# Editing a minibinder against 1,4-dihydroxy-2-naphthoyl-CoA hydrolase

The target is 1,4-dihydroxy-2-naphthoyl-CoA hydrolase from Prochlorococcus marinus.

Target sequence: MKPADWLILQKKVRFGDCDSAGVIHFHNLLKWSHEAWEESIEIYGIPSQDIFPDFSIRKSQIIFPIVNCEANFLAPIKIGDLLKVKIVPHKINTHLFQVNSFFIKNGNKVAEGKIIHCSLDIDSRDKIELPDQLERWIEASNVSTNLKEC

Starting binder: HPFFERLLRLLDERLHEGGHEALRESQETGDGYTVSVDADVFFDDDGRLAPDVDAFVSRRPRR

Every structure and binding effect here is a computed prediction, not a measurement.

## The helix and the paired strands

Suppose the binder carries leucine in place of Phe4, arginine in place of His20 and glutamine in place of Ser26. Phe4 touches target Lys31, His34 and Ile66, His20 meets target His25, and Ser26 has no steady partner. What happens to binding?

Result: It probably weakens in the model, so the starting design remains the current lead. Gln26 hydrogen-bonds to the target's Phe73 backbone, but Leu4 keeps only target His34 and Arg20 disengages. Lost packing may outweigh the new bond.

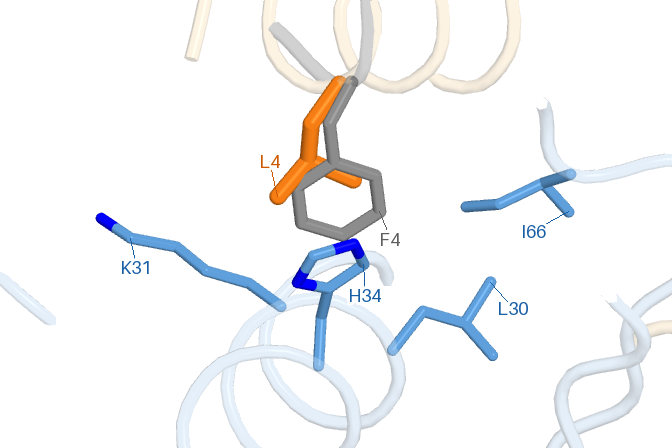
Leucine (orange) in place of Phe4 (gray), beside target Leu30, Lys31, His34 and Ile66 (blue). Only one of the repeated predictions is pictured each time, with dashes for its possible hydrogen bonds; the text goes by what most predictions agree on, which may be fewer bonds.

Binder Gly32 grazes target Phe73, Ala39 pairs with target Val67, and Leu49 touches target Ile63 and Pro65. Is a candidate with valine in place of both Gly32 and Ala39, and proline in place of Leu49, affinity-enhancing, affinity-reducing or neutral?

Result: Strongly affinity-enhancing, by prediction, and it becomes the current lead. Val32 reaches target Leu74, Val39 adds target Ile66 while keeping its backbone bond, and Pro49 retains target Ile63. Valine suits strands and plausibly covers these nonpolar neighbors better, though no edit is tested alone.

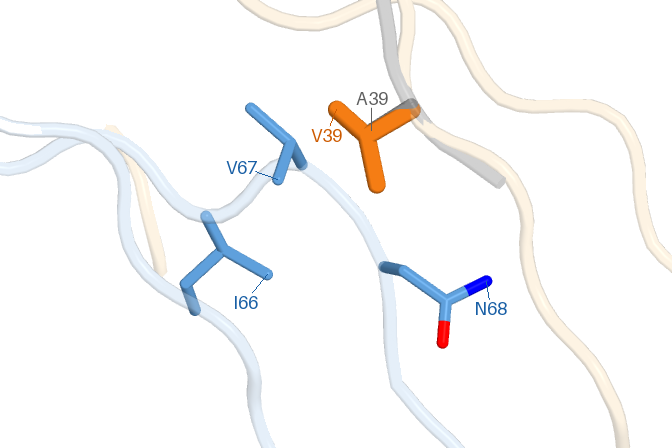
Valine in place of Ala39, with target Ile66, Val67 and Asn68.

Binder Gly19 brushes target Phe26, and Gln27 rests on target Pro76. With alanine in place of Gly19 and leucine in place of Gln27, does this become a poorer binder?

Result: Yes, a poorer one is predicted. Leu27 adds target Phe73 and Ala75, but binder Leu11, His20 and Leu23 all leave target Phe26. Uncovering that ring may be the cost.

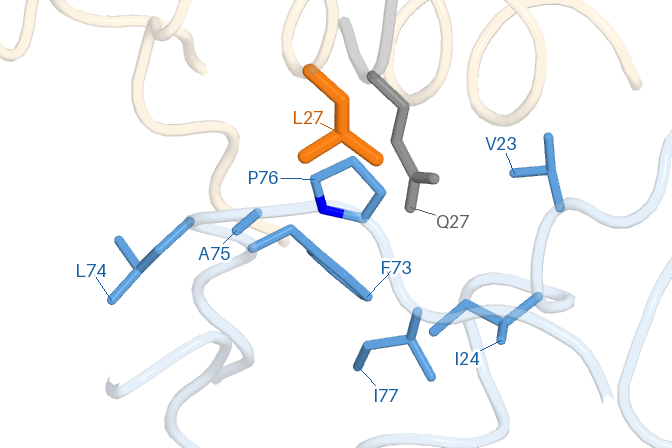
Leucine in place of Gln27, with target Phe73, Ala75 and Pro76.

Is it a step backward to combine alanine in place of Gly19, which skims target Phe26, with glutamine in place of the unengaged Ser26?

Result: Yes, modeled binding worsens. Ala19 meets target Phe26 and Gln26 bonds to the target's Phe73 backbone. However, binder Arg24 loses its salt bridge to target Asp19, which may outweigh both gains.

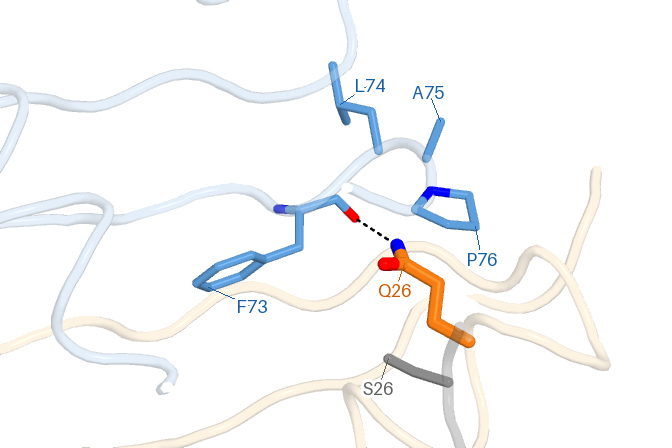
Glutamine in place of Ser26, with target Phe73 and Ala75.

Binder Phe4 lies against target Lys31, His34 and Ile66, while Gly18 makes no lasting contact. Does leucine in place of Phe4, with alanine in place of Gly18, improve binding?

Result: No, a large regression is predicted. The binder cannot be placed reliably, so there are no contacts to explain it. Both candidates with Leu4 fare poorly, though neither isolates it.

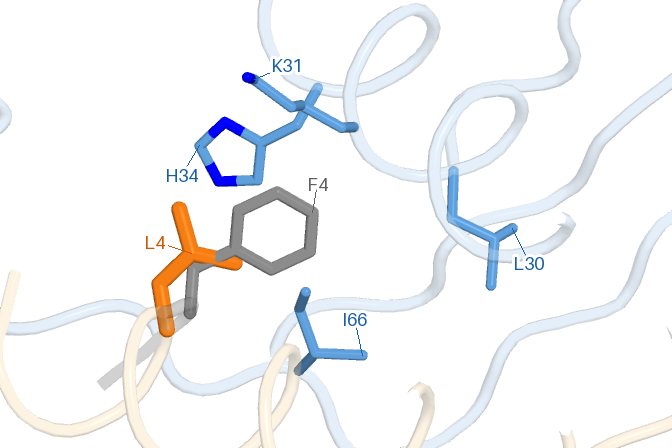
Leucine in place of Phe4, with target Lys31, His34 and Ile66.

Binder His1, Gln27 and Pro49 touch target Phe52, Pro76 and Ile63, respectively. Would skipping proline in place of His1, with leucine in place of both Gln27 and Pro49, mean missing a better binder?

Result: No, predicted binding declines. Both leucines gain nonpolar partners, but Pro1 holds nothing and binder Phe43 leaves target Ile63. Losing the histidine's anchorage may contribute.

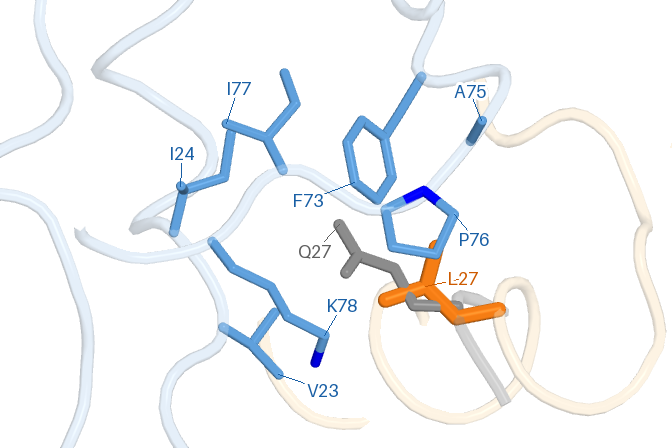
Leucine in place of Gln27, with target Val23, Phe73 and Pro76.

## Along the binder's first strand

Binder Ser36 hydrogen-bonds to target Glu70, Val41 touches target Pro65, and Pro49 meets target Ile63. What happens with methionine in place of Ser36, phenylalanine in place of Val41 and tyrosine in place of Pro49?

Result: Binding is expected to weaken greatly. Met36 loses the hydrogen bond. Both new rings settle on target Pro65, while binder Phe3 loses target Pro65 and Ile66, suggesting that they crowd it out.

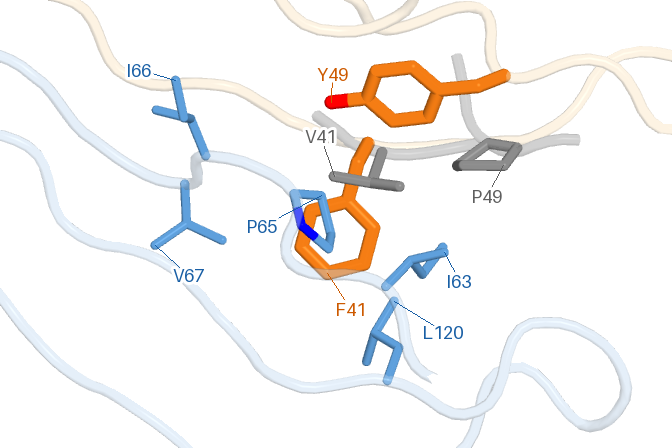
Phenylalanine in place of Val41 and tyrosine in place of Pro49, with target Pro65, Val67 and Leu120.

Binder Phe4 contacts target Lys31, His34 and Ile66, and Asp38 hydrogen-bonds to target Asn68. Is asparagine in place of Phe4, with tyrosine in place of Asp38, enhancing, reducing or neutral for affinity?

Result: Neutral in the model, and the current lead stays. Tyr38 makes little contact, but Asn4 hydrogen-bonds to target His34. That bond, with new packing by binder Leu8, Val32 and Val35, may offset the missing ring.

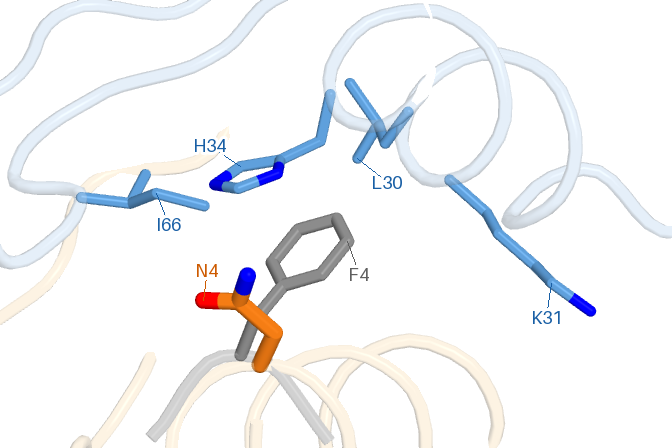
Asparagine in place of Phe4, with target Lys31, His34 and Ile66.

Binder Tyr33 and Val39 pair through their backbones with target Phe73 and Val67. With methionine in place of Tyr33 and tyrosine in place of Val39, is the binder poorer?

Result: Yes, far poorer by prediction. Both positions keep their contacts, so the cause is unclear. Binder Phe3, Leu11 and Asp12 lose target Ile66, Phe26 and His27, respectively, perhaps because the helix shifts.

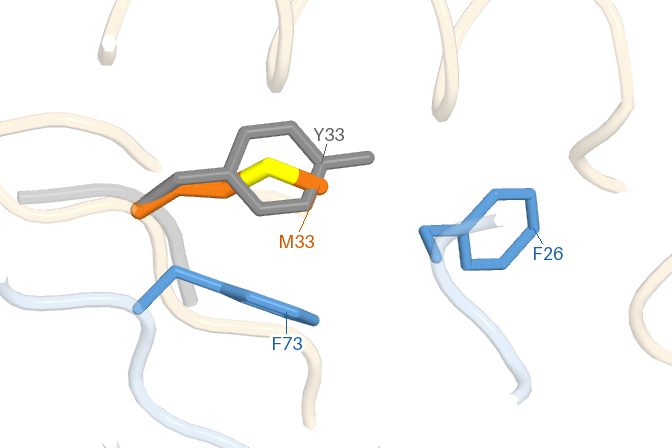
Methionine in place of Tyr33, with target Phe26 and Phe73.

## Around the target's Phe26

Binder His1 touches target Phe52, His20 meets target His25 and Phe26, and Gln27 meets target Pro76. Are proline in place of His1, arginine in place of His20 and leucine in place of Gln27 a step backward?

Result: Yes, computed binding worsens. Pro1 disengages and Leu27 gains no partner. Arg20 forms a salt bridge with target Asp19 as binder Arg24 loses its own, so the exchange probably adds little.

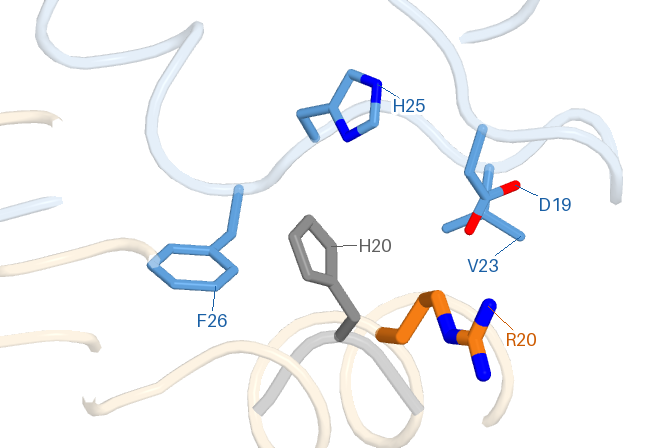
Arginine in place of His20, with target Asp19, Val23, His25 and Phe26.

Binder His1 and Val41 rest on target Phe52 and Pro65, and Asp12 hydrogen-bonds to target His27. Do asparagine in place of His1, tyrosine in place of Asp12 and isoleucine in place of Val41 improve binding?

Result: No, the prediction is a regression. Tyr12 lies against target Phe26 and His27, Ile41 adds target Val67, and Asn1 only grazes target His34. Extra packing may not repay the lost hydrogen bond and histidine contact.

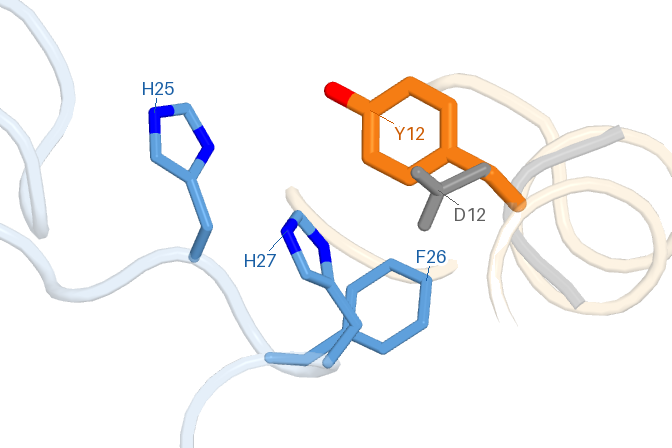
Tyrosine in place of Asp12, with target His25, Phe26 and His27.

Binder Leu8 touches target Lys31, Leu23 meets target Phe26 and Phe73, and Val37 pairs with target Cys69. Would passing over tyrosine in place of both leucines, with aspartate in place of Val37, forfeit a better binder?

Result: No, predicted binding falls sharply, and no dependable bound arrangement emerges. Aspartate suits strands poorly and the tyrosines could crowd the interface, but no contacts confirm either idea.

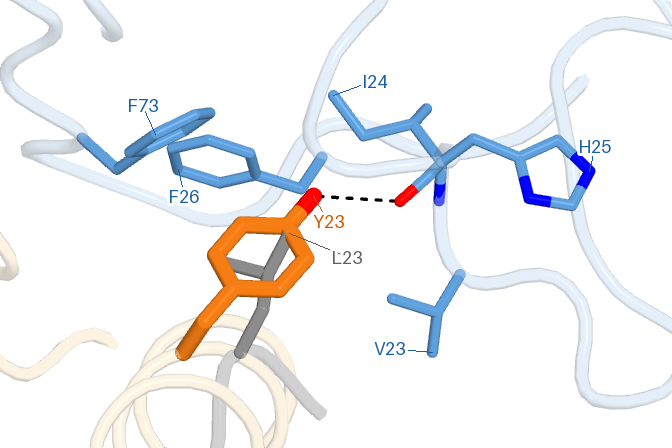
Tyrosine in place of Leu23, with target Val23, Phe26 and Phe73.

Binder His16 skims target Phe26, while His20 leans on target His25 and Phe26. What follows from phenylalanine in place of His16 and tryptophan in place of His20?

Result: Binding is predicted to weaken. Phe16 finds no steady partner. Trp20 adds target Asp19, but binder Leu11 and Arg24 lose target Phe26 and Val23, so the bulk may disturb neighboring packing.

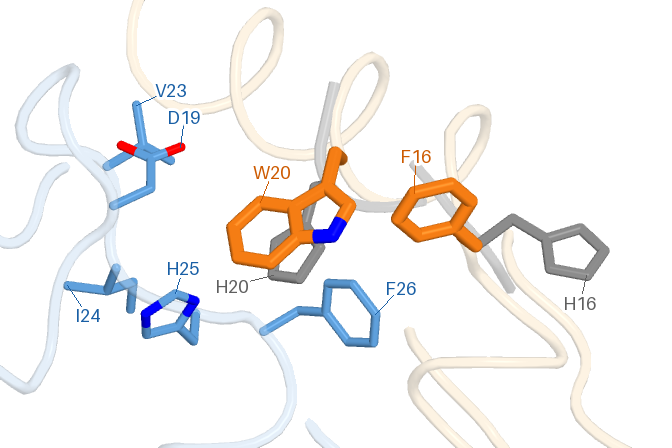
Tryptophan in place of His20 and phenylalanine in place of His16, with target Asp19, His25 and Phe26.

Binder Leu23 spans target Phe26 and Phe73, and Ser36 hydrogen-bonds to target Glu70. Does glutamine in place of Leu23, with arginine in place of Ser36, count as affinity-enhancing, affinity-reducing or neutral?

Result: Affinity-reducing, as modeled. Gln23 trades target Phe26 for Val23, and Arg36 forms no salt bridge with target Glu70. A polar amide probably suits the aromatic patch less well than leucine.

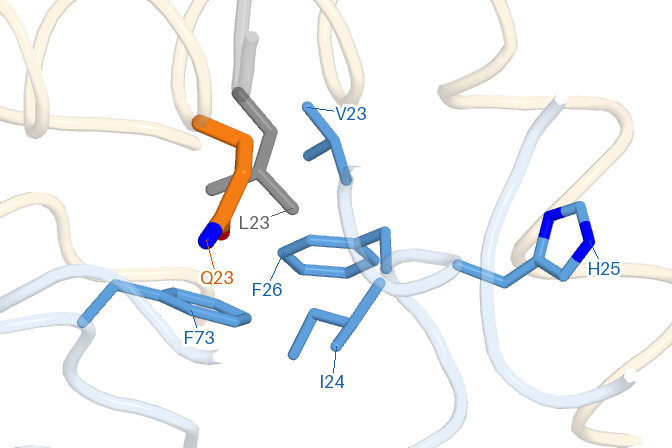
Glutamine in place of Leu23, with target Val23, Phe26 and Phe73.

## The aromatic patch and the interface edges

Binder Gly19 brushes target Phe26, Ser26 lacks a partner, and Gln27 touches target Pro76. With alanine in place of Gly19, glutamine in place of Ser26 and leucine in place of Gln27, is the binder poorer?

Result: No, it is predicted to be slightly better and becomes the current lead. Ala19 meets target Phe26, Gln26 bonds to the target's Phe73 backbone, and Leu27 bridges target Val23 and Pro76. Two pairings of these edits lose ground, so the small gain may depend on their fitting together.

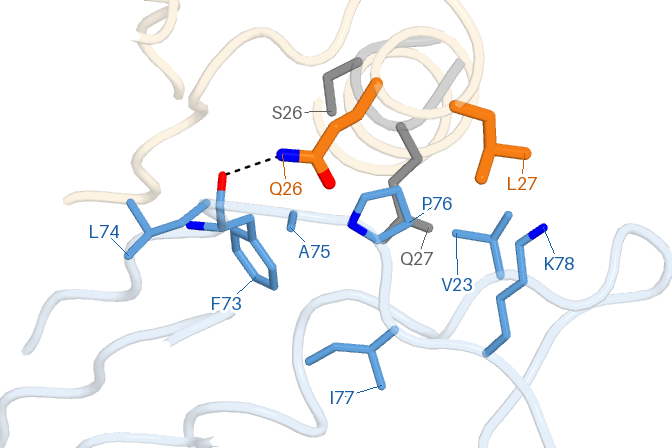
Leucine in place of Gln27 and glutamine in place of Ser26, with target Val23, Phe73 and Pro76.

Binder Gly47 grazes target Ile122 and Arg125, and Arg48 rests on target Phe55. Is methionine in place of Gly47, with leucine in place of Arg48, a step backward?

Result: No, predicted binding stands about still, and neither edit is kept. Met47 reaches target Arg125 and Leu48 retains target Phe55. These contacts may be too peripheral to matter.

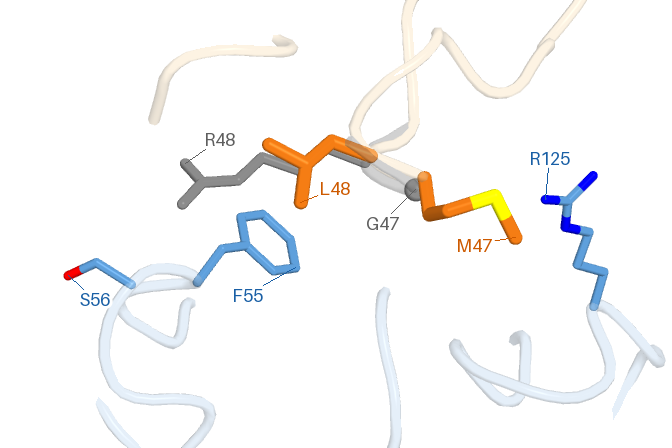
Leucine in place of Arg48 and methionine in place of Gly47, with target Phe55 and Arg125.

Binder Ala19 touches target Phe26, while Val35 meets target Phe26 and Phe73 and pairs with target Ala71. Do leucine in place of Ala19 and methionine in place of Val35 improve binding?

Result: Yes, an improvement is predicted, and both edits are kept. Leu19 spans target Phe26 and Phe73. Met35 holds the backbone bond and lies against target Phe26, Leu30 and Ala71. Together, the longer nonpolar side chains plausibly fill this patch more completely.

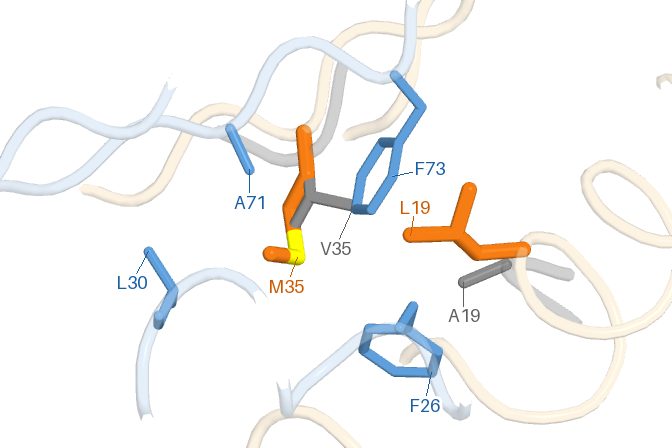
Methionine in place of Val35 and leucine in place of Ala19, with target Phe26, Leu30, Ala71 and Phe73.

## The whole interface

This last candidate is the best overall, with a confidently modeled interface and far better predicted binding than the start. It carries Leu19, Gln26, Leu27, Val32, Met35, Val39 and Pro49.

Final binder: HPFFERLLRLLDERLHEGLHEALREQLETGDVYTMSVDVDVFFDDDGRPAPDVDAFVSRRPRR

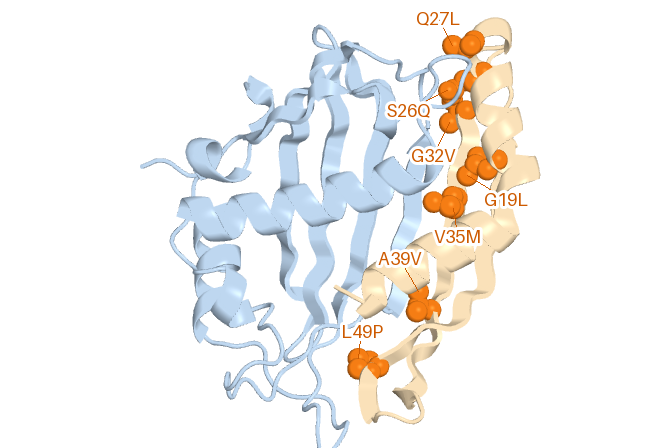
The final complex, with the target pale blue, the binder pale orange and the changed side chains as orange spheres.

The predictions favor a binder strand whose residues 33, 35, 37 and 39 pair with the backbones of target Phe73, Ala71, Cys69 and Val67, with valines at binder positions 32 and 39 covering target Leu74 and Ile66. They also favor nonpolar, nonaromatic side chains at binder positions 19, 23 and 35 around target Phe26 and Phe73.

Binder His1, Asp12 and Gln26 supply hydrogen bonds to target Glu38, His27 and the Phe73 backbone. Binder Phe3 and Phe4 cover target Ile66, although Asn4 is tolerated in one combination.

Because edits come in groups, the cautions are tentative. The predictions disfavor replacing binder His1 or His20, placing leucine at position 4, putting polar side chains at 23 or 37, and adding aromatic bulk at 39, 41 or 49.